# Mutating a minibinder against a DUF6968 protein

The target was a DUF6968 domain-containing protein from *Sorangium cellulosum*.

Target sequence: MYDVRVEDIVAERELVFRESGSELDQPVVVRLGRPHLGEHAPNYTIYYEIQGPGDALYTYFAAGVDSMQALVLVFVAVNAHLDRLKQGGRLSWLDAEDLGFPTGC

Starting binder sequence: HRWKYRKKNFLVAIDEEEDGSFKVFILVKKGSAEEEEEDEEFDPNKNEDFDLDELLADPNYYAFGLIAKTLKAAVDEANEFIKFLDKPLRQ

All structures and binding changes described here were predicted by computation, and none was observed in an experiment.

## The binder's fourth strand and second helix

The first mutant combined Y62W and L85V, and predicted binding was unchanged. On the binder's fourth strand, tryptophan leaned on the target's L73 just as tyrosine had. On its second helix, L85 had only grazed the target's V76, A77 and A80, whereas valine settled against A80. A few neighboring contacts lapsed, and the starting design remained the incumbent.

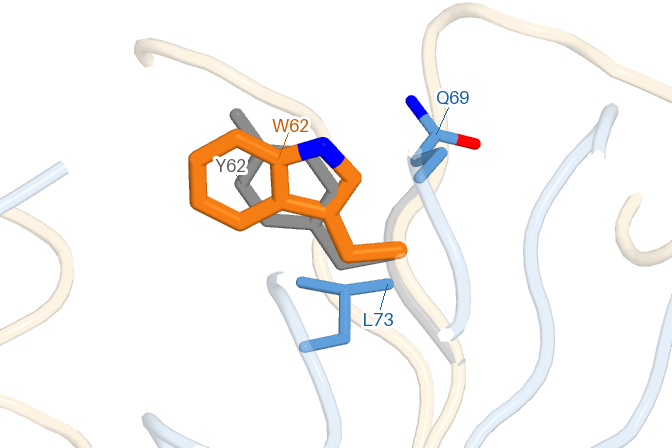
Y62W beside the target's Q69 and L73, with the old side chain in gray, the new one in orange and target residues in blue. Only one of the repeated predictions is pictured each time, with dashes for its possible hydrogen bonds; the text follows the consensus of the predictions, so the two can differ.

G65A with L66R was predicted to destabilize the complex severely, and was dropped. Binder G65 formed a backbone hydrogen bond with the target's F61, pairing the two strands. Alanine kept that bond but added a methyl group against F61. Arginine, like leucine, lay on the target's Y60 and also hydrogen bonded to it, but brought positive charge near the target's R84. The binder shifted, and its K23 lost the target's Y47 and F61. Crowding, repulsion or both could have been responsible.

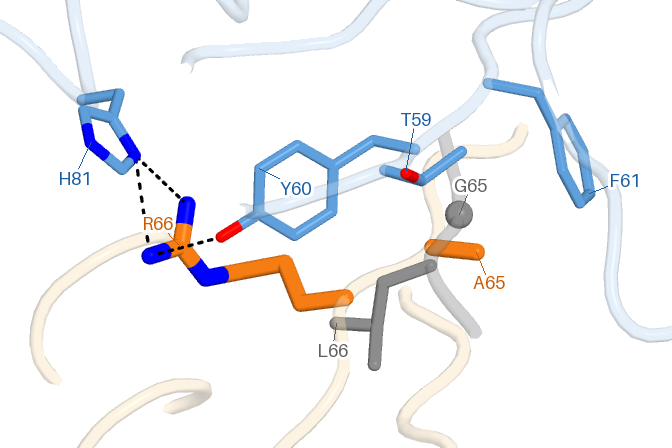
L66R and G65A with the target's T59, Y60, F61 and H81.

Pairing E37G with L66F made no difference to predicted binding. Binder position 37, in a loop, had no lasting target contact with either residue. Phenylalanine took over leucine's place against the target's Y60, suggesting room for a larger hydrophobic group, although binder L56 and I67 lost backbone hydrogen bonds. The incumbent stayed.

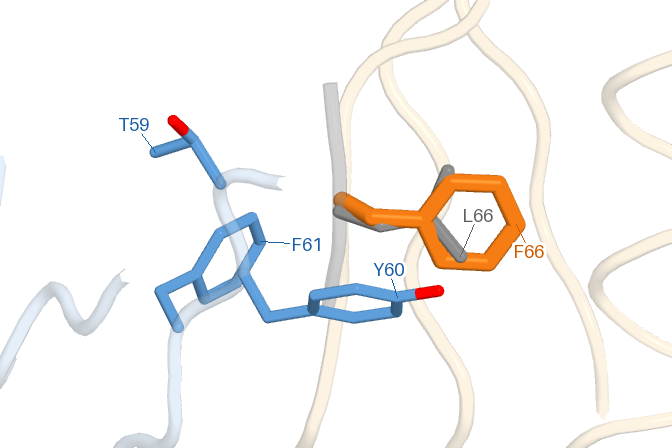
L66F with the target's T59, Y60 and F61.

F81T also left predicted binding level and was not kept. From the binder's second helix, F81 had reached the target's Y60, A77, A80 and H81, while the small threonine reached only H81. The contacts did not explain why so much hydrophobic surface could go at no evident cost.

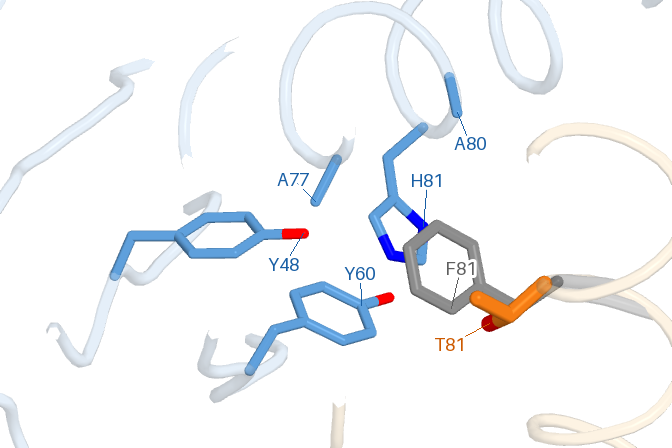
F81T among the target's Y48, Y60, A77, A80 and H81.

With G65F and K69V, predicted binding was greatly reduced. No reliable bound arrangement emerged, so the new contacts could not be read. A bulky ring probably did not fit where glycine met the target's F61, but valine also removed the charge that binder K69, in a loop, had used for a salt bridge with the target's D3. Both mutations were discarded.

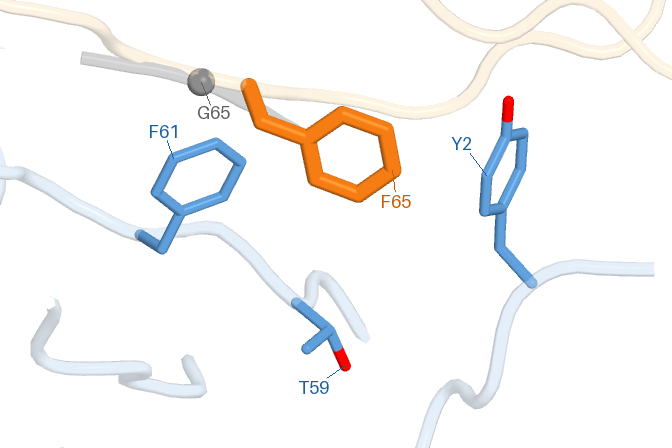
G65F with the target's Y2, T59 and F61.

## The first helix and the target loop around P42

A57N had no appreciable effect on predicted binding. Alanine, in the binder's first helix, had rested against the target's P42, while the more polar asparagine merely brushed A41, P42 and N43. Binder L56 lost its backbone hydrogen bond to the target's N43, and binder I67 picked up the target's Y2. The incumbent was retained.

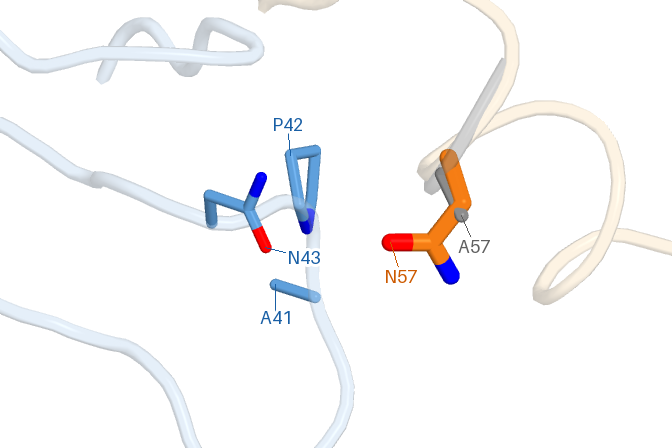
A57N beside the target's A41, P42 and N43.

When A57N was combined with D58S, predicted binding was again unchanged. This time asparagine touched the target's P42 and hydrogen bonded to the backbone of H40 and N43. Serine, in the following binder loop, stayed as marginal to the target's V65 as aspartate had been. The new bonds may simply have replaced ones to water, and the pair was not adopted.

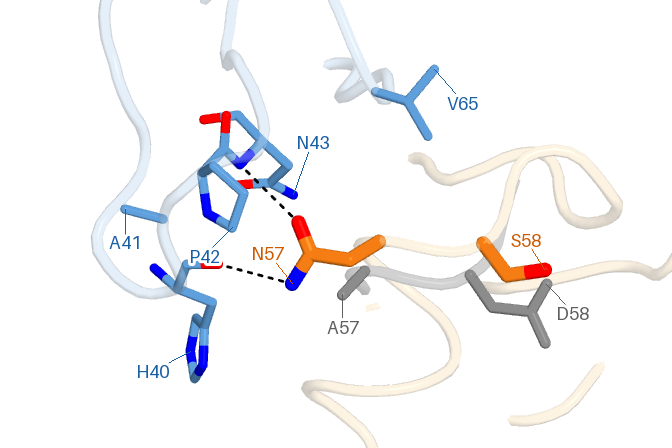
A57N and D58S with the target's H40, A41, P42, N43 and V65.

A57M was likewise neutral for predicted binding and was set aside. Methionine extended alanine's contact with the target's P42 to A41 and N43. With neither a polar nor a longer nonpolar side chain helping, this spot appeared to be permissive.

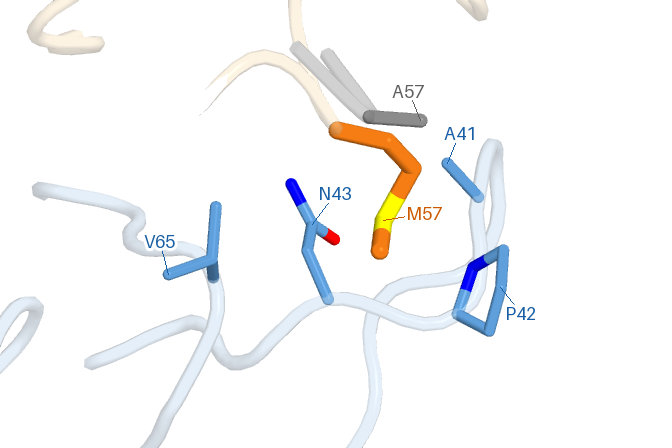
A57M with the target's A41, P42, N43 and V65.

## The strand and helix facing the target's sheet and helix

L89I, near the end of the binder's second helix, left predicted binding where it was. Leucine and isoleucine both only skimmed the target's V76, so moving the branch point altered little. The incumbent stood.

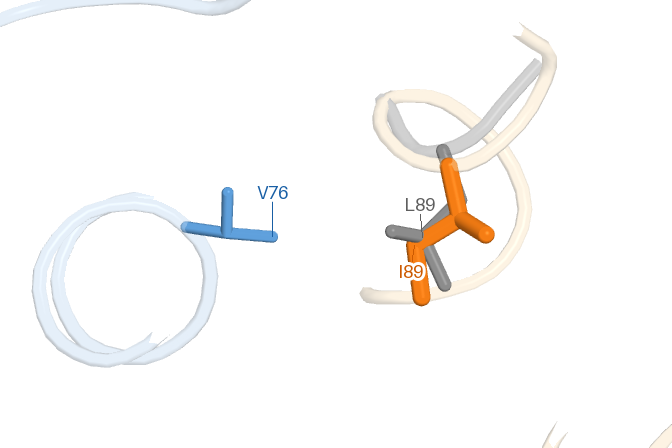
L89I near the target's V76.

G65K together with L66Q sharply reduced predicted binding. Lysine preserved the backbone bond to the target's F61 but laid a side chain against that residue, and glutamine offered the target's Y60 a more polar partner than leucine. As in the G65A mutant, binder K23 lost the target's Y47 and F61, and binder A57 lost P42. The repetition suggested that a side chain at 65 displaced its neighbors. The mutant was rejected.

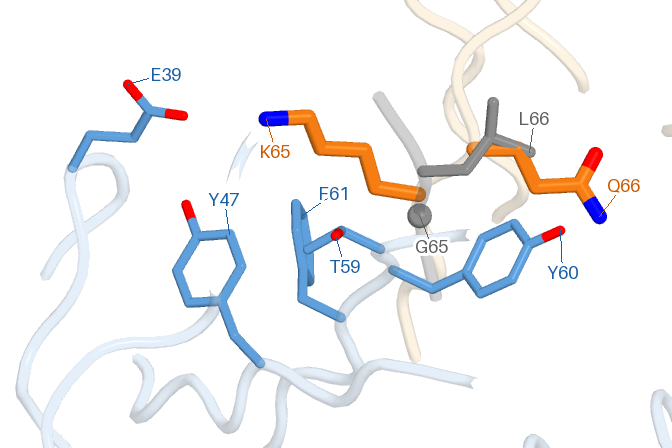
G65K and L66Q with the target's E39, Y47, T59, Y60 and F61.

Y62K improved predicted binding and became the incumbent. Lysine still lay against the target's L73, presumably through its hydrocarbon stem, so an aromatic ring was not required there. Elsewhere, binder P59 gained contact with the target's V65, while binder L56 lost its bond to N43, F64 lost A62, and E17 approached the like-charged target E39. The gain belonged to this mutation, but these mixed changes did not clearly explain it.

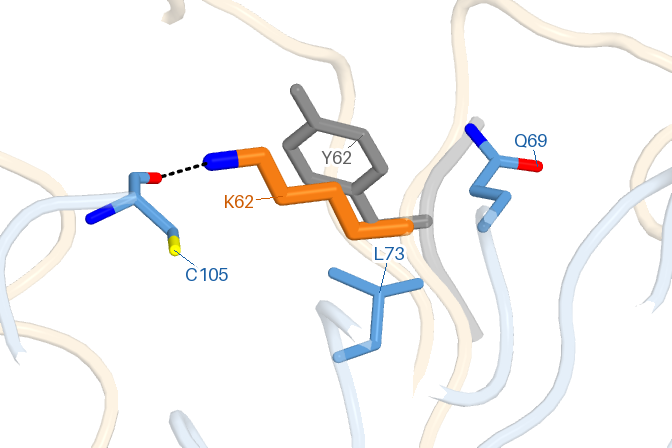
Y62K with the target's Q69, L73 and C105.

On that background, F64M with L85M produced no change in predicted binding. Binder F64 had covered the target's L73, V76 and A77, whereas methionine touched Y48, A62 and L73. M85 widened leucine's contact with the target's A80 to include V76 and A77, perhaps filling the vacated hydrophobic space. Binder E80 also took over from E77 as the salt bridge partner of the target's R84. Neither mutation was carried forward.

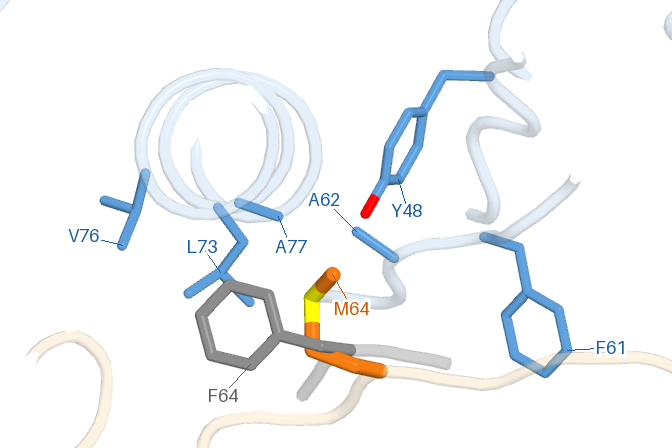
F64M with the target's Y48, F61, A62, L73, V76 and A77.

The mutant carrying I67K and L85Y was predicted to destabilize the complex and was not kept. Isoleucine, on the binder's fourth strand, had formed a backbone hydrogen bond with the target's T59; with lysine that bond was absent, and the residue lay against Y2. Tyrosine at 85 touched the target's V76 instead of A80, and binder K23 lost its hydrogen bond to Y47. Weaker strand pairing was a plausible cause, though the bulkier tyrosine could have contributed.

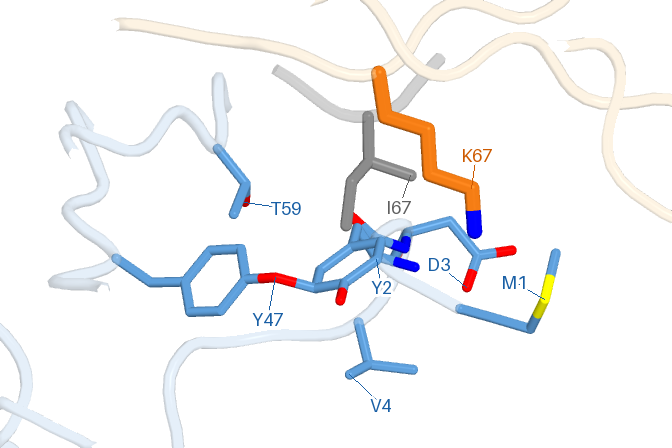
I67K with the target's M1, Y2, D3, V4, Y47 and T59.

## The binder's C-terminal end, loops and strand edge

K87P with P88E was predicted to stabilize the complex, and this mutant became the incumbent. Neither original residue had held a target contact, nor did the new P87. Glutamate at 88, however, lay against the target's N79 and A80, despite the nearby negative charge of D83, and binder L89 now settled on V76. Moving the proline one place may have reshaped the end of the second helix and brought it onto the target.

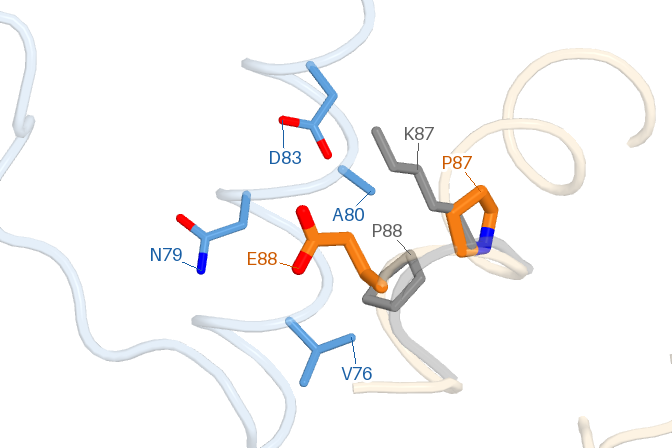
P88E and K87P with the target's V76, N79, A80 and D83.

Predicted binding was unaffected by E37P. This binder loop position stayed clear of the target as either glutamate or proline, as it had with glycine, and the mutation was not retained.

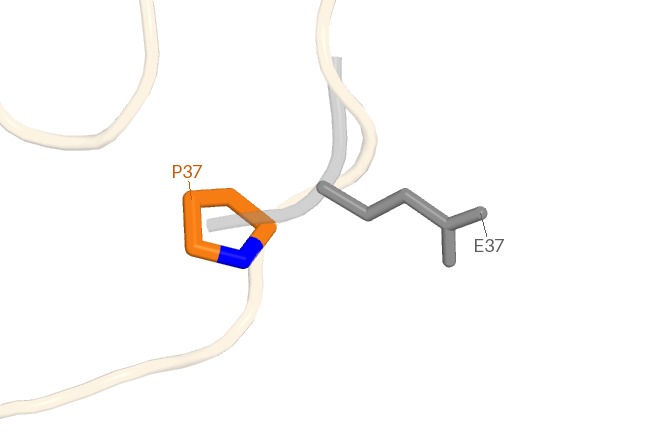
E37P, with no target residue close enough to be drawn.

D53E and A57G, both in the binder's first helix, together left predicted binding unchanged. The longer glutamate kept aspartate's contact with the target's H40 and added a hydrogen bond to it. Glycine gave up alanine's contact with the target's P42 and only brushed V65. The effects may have cancelled, or both may have been small. The incumbent held.

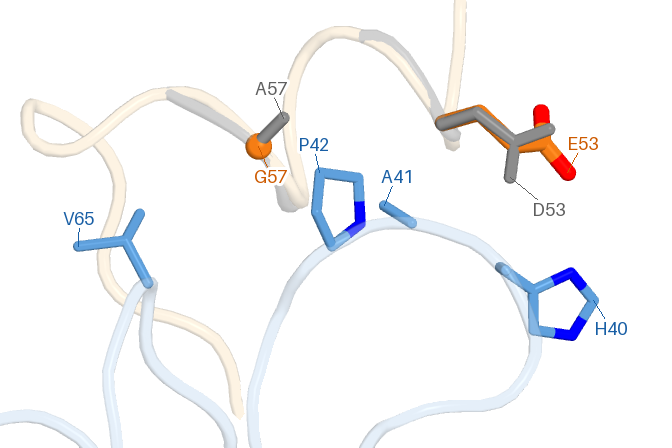
D53E and A57G with the target's H40, A41, P42 and V65.

Predicted binding improved with I67F and P87K, which were both carried forward in a new incumbent. Isoleucine had by then been resting against the target's Y2, while phenylalanine reached Y47, T59 and F61, a largely aromatic patch well suited to a ring. The restored K87 made no steady contact, but binder E88 moved from the target's A80 to V76 and hydrogen bonded to N79. The ring was the likelier source of the gain, though it was not tested alone. Proline at 87 was evidently not needed for E88 to reach the target.

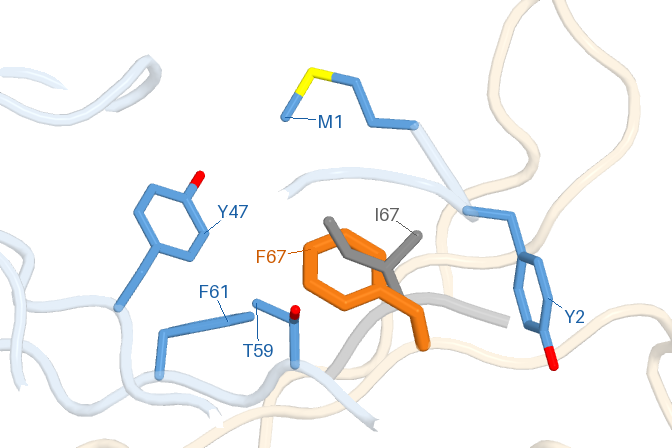
I67F with the target's M1, Y2, Y47, T59 and F61.

E77Q combined with L89K reduced predicted binding and was discarded. In the binder's second helix, neutral glutamine lost the salt bridge from E77 to the target's R84, and lysine lost leucine's hydrophobic contact with V76. Neither found another partner, and binder E88 also let go of the target's V76 and N79. Either mutation could have loosened the helix's hold.

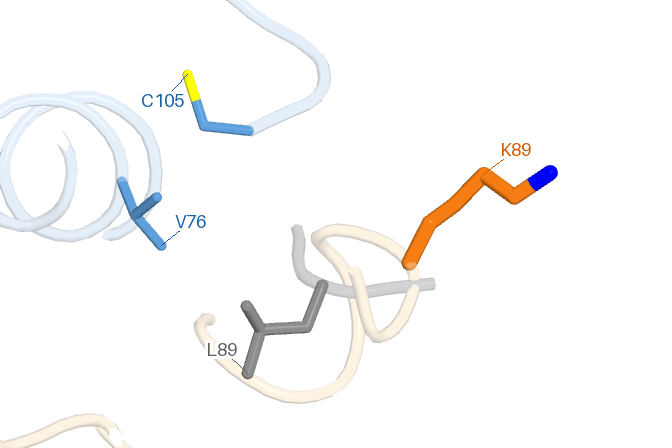
L89K near the target's V76 and C105.

G65S with L66T was predicted to destabilize the complex strongly, so the incumbent stayed. Serine kept the backbone bond to the target's F61 and added both a hydrogen bond to its backbone and side-chain contact, while threonine replaced leucine against Y60. Yet the binder shifted: its K23 left the target's F61, and its P59 lost a backbone bond to Q69. Even a small side chain at 65 seemed to disturb the fit, although the threonine could have shared the blame.

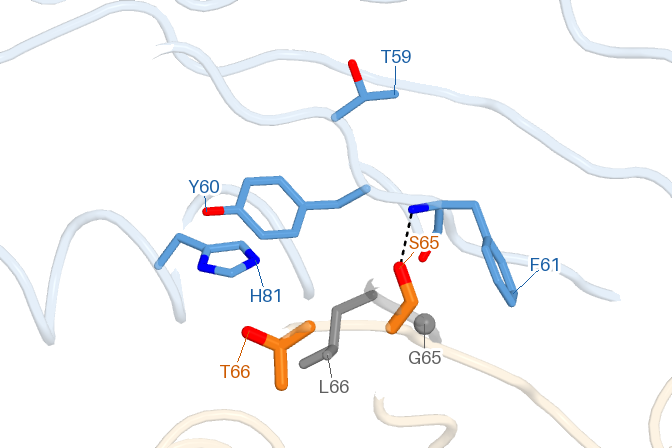
G65S and L66T with the target's T59, Y60, F61 and H81.

## What this target wants from a binder

The best design carried Y62K, I67F and P88E, and its predicted binding was greatly improved over the start, with a confidently modelled interface.

Final binder sequence: HRWKYRKKNFLVAIDEEEDGSFKVFILVKKGSAEEEEEDEEFDPNKNEDFDLDELLADPNYKAFGLFAKTLKAAVDEANEFIKFLDKELRQ

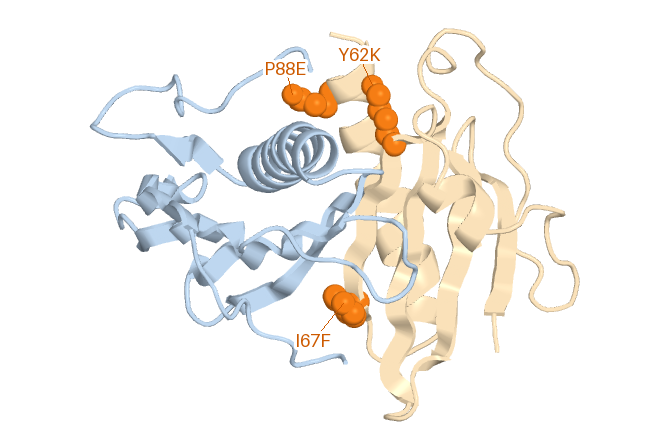
The whole final complex, with the target in pale blue, the binder in pale orange and side chains that differ from the start as orange spheres.

The predictions favored a binder strand paired with the target's sheet, through backbone bonds from binder A63 and G65 to target A63 and F61. Glycine appeared to be the residue to keep at 65: every mutant that replaced it fared far worse, although each also carried a second mutation. Along that strand, the favored side chains were lysine at 62 beside the target's L73, hydrophobic residues at 64 and 66 against its helix and Y60, and phenylalanine at 67 against Y47, T59 and F61. Binder K23 and F25 also covered F61.

On the binder's second helix, the predictions favored an acidic residue near the target's R84, supplied by E77, glutamate at 88 beside N79, and a nonpolar residue at 89 against V76. Binder F81, F84 and L85 met the target's helix around A80, though 81 tolerated threonine. Binder positions 37 and 57 accepted varied substitutions without gain.

Besides any side chain at 65, the combinations to avoid in these models were lysine at 67 with tyrosine at 85, and loss of the charge at 77 with lysine at 89. Extra hydrogen bonds alone did not reliably improve predicted binding.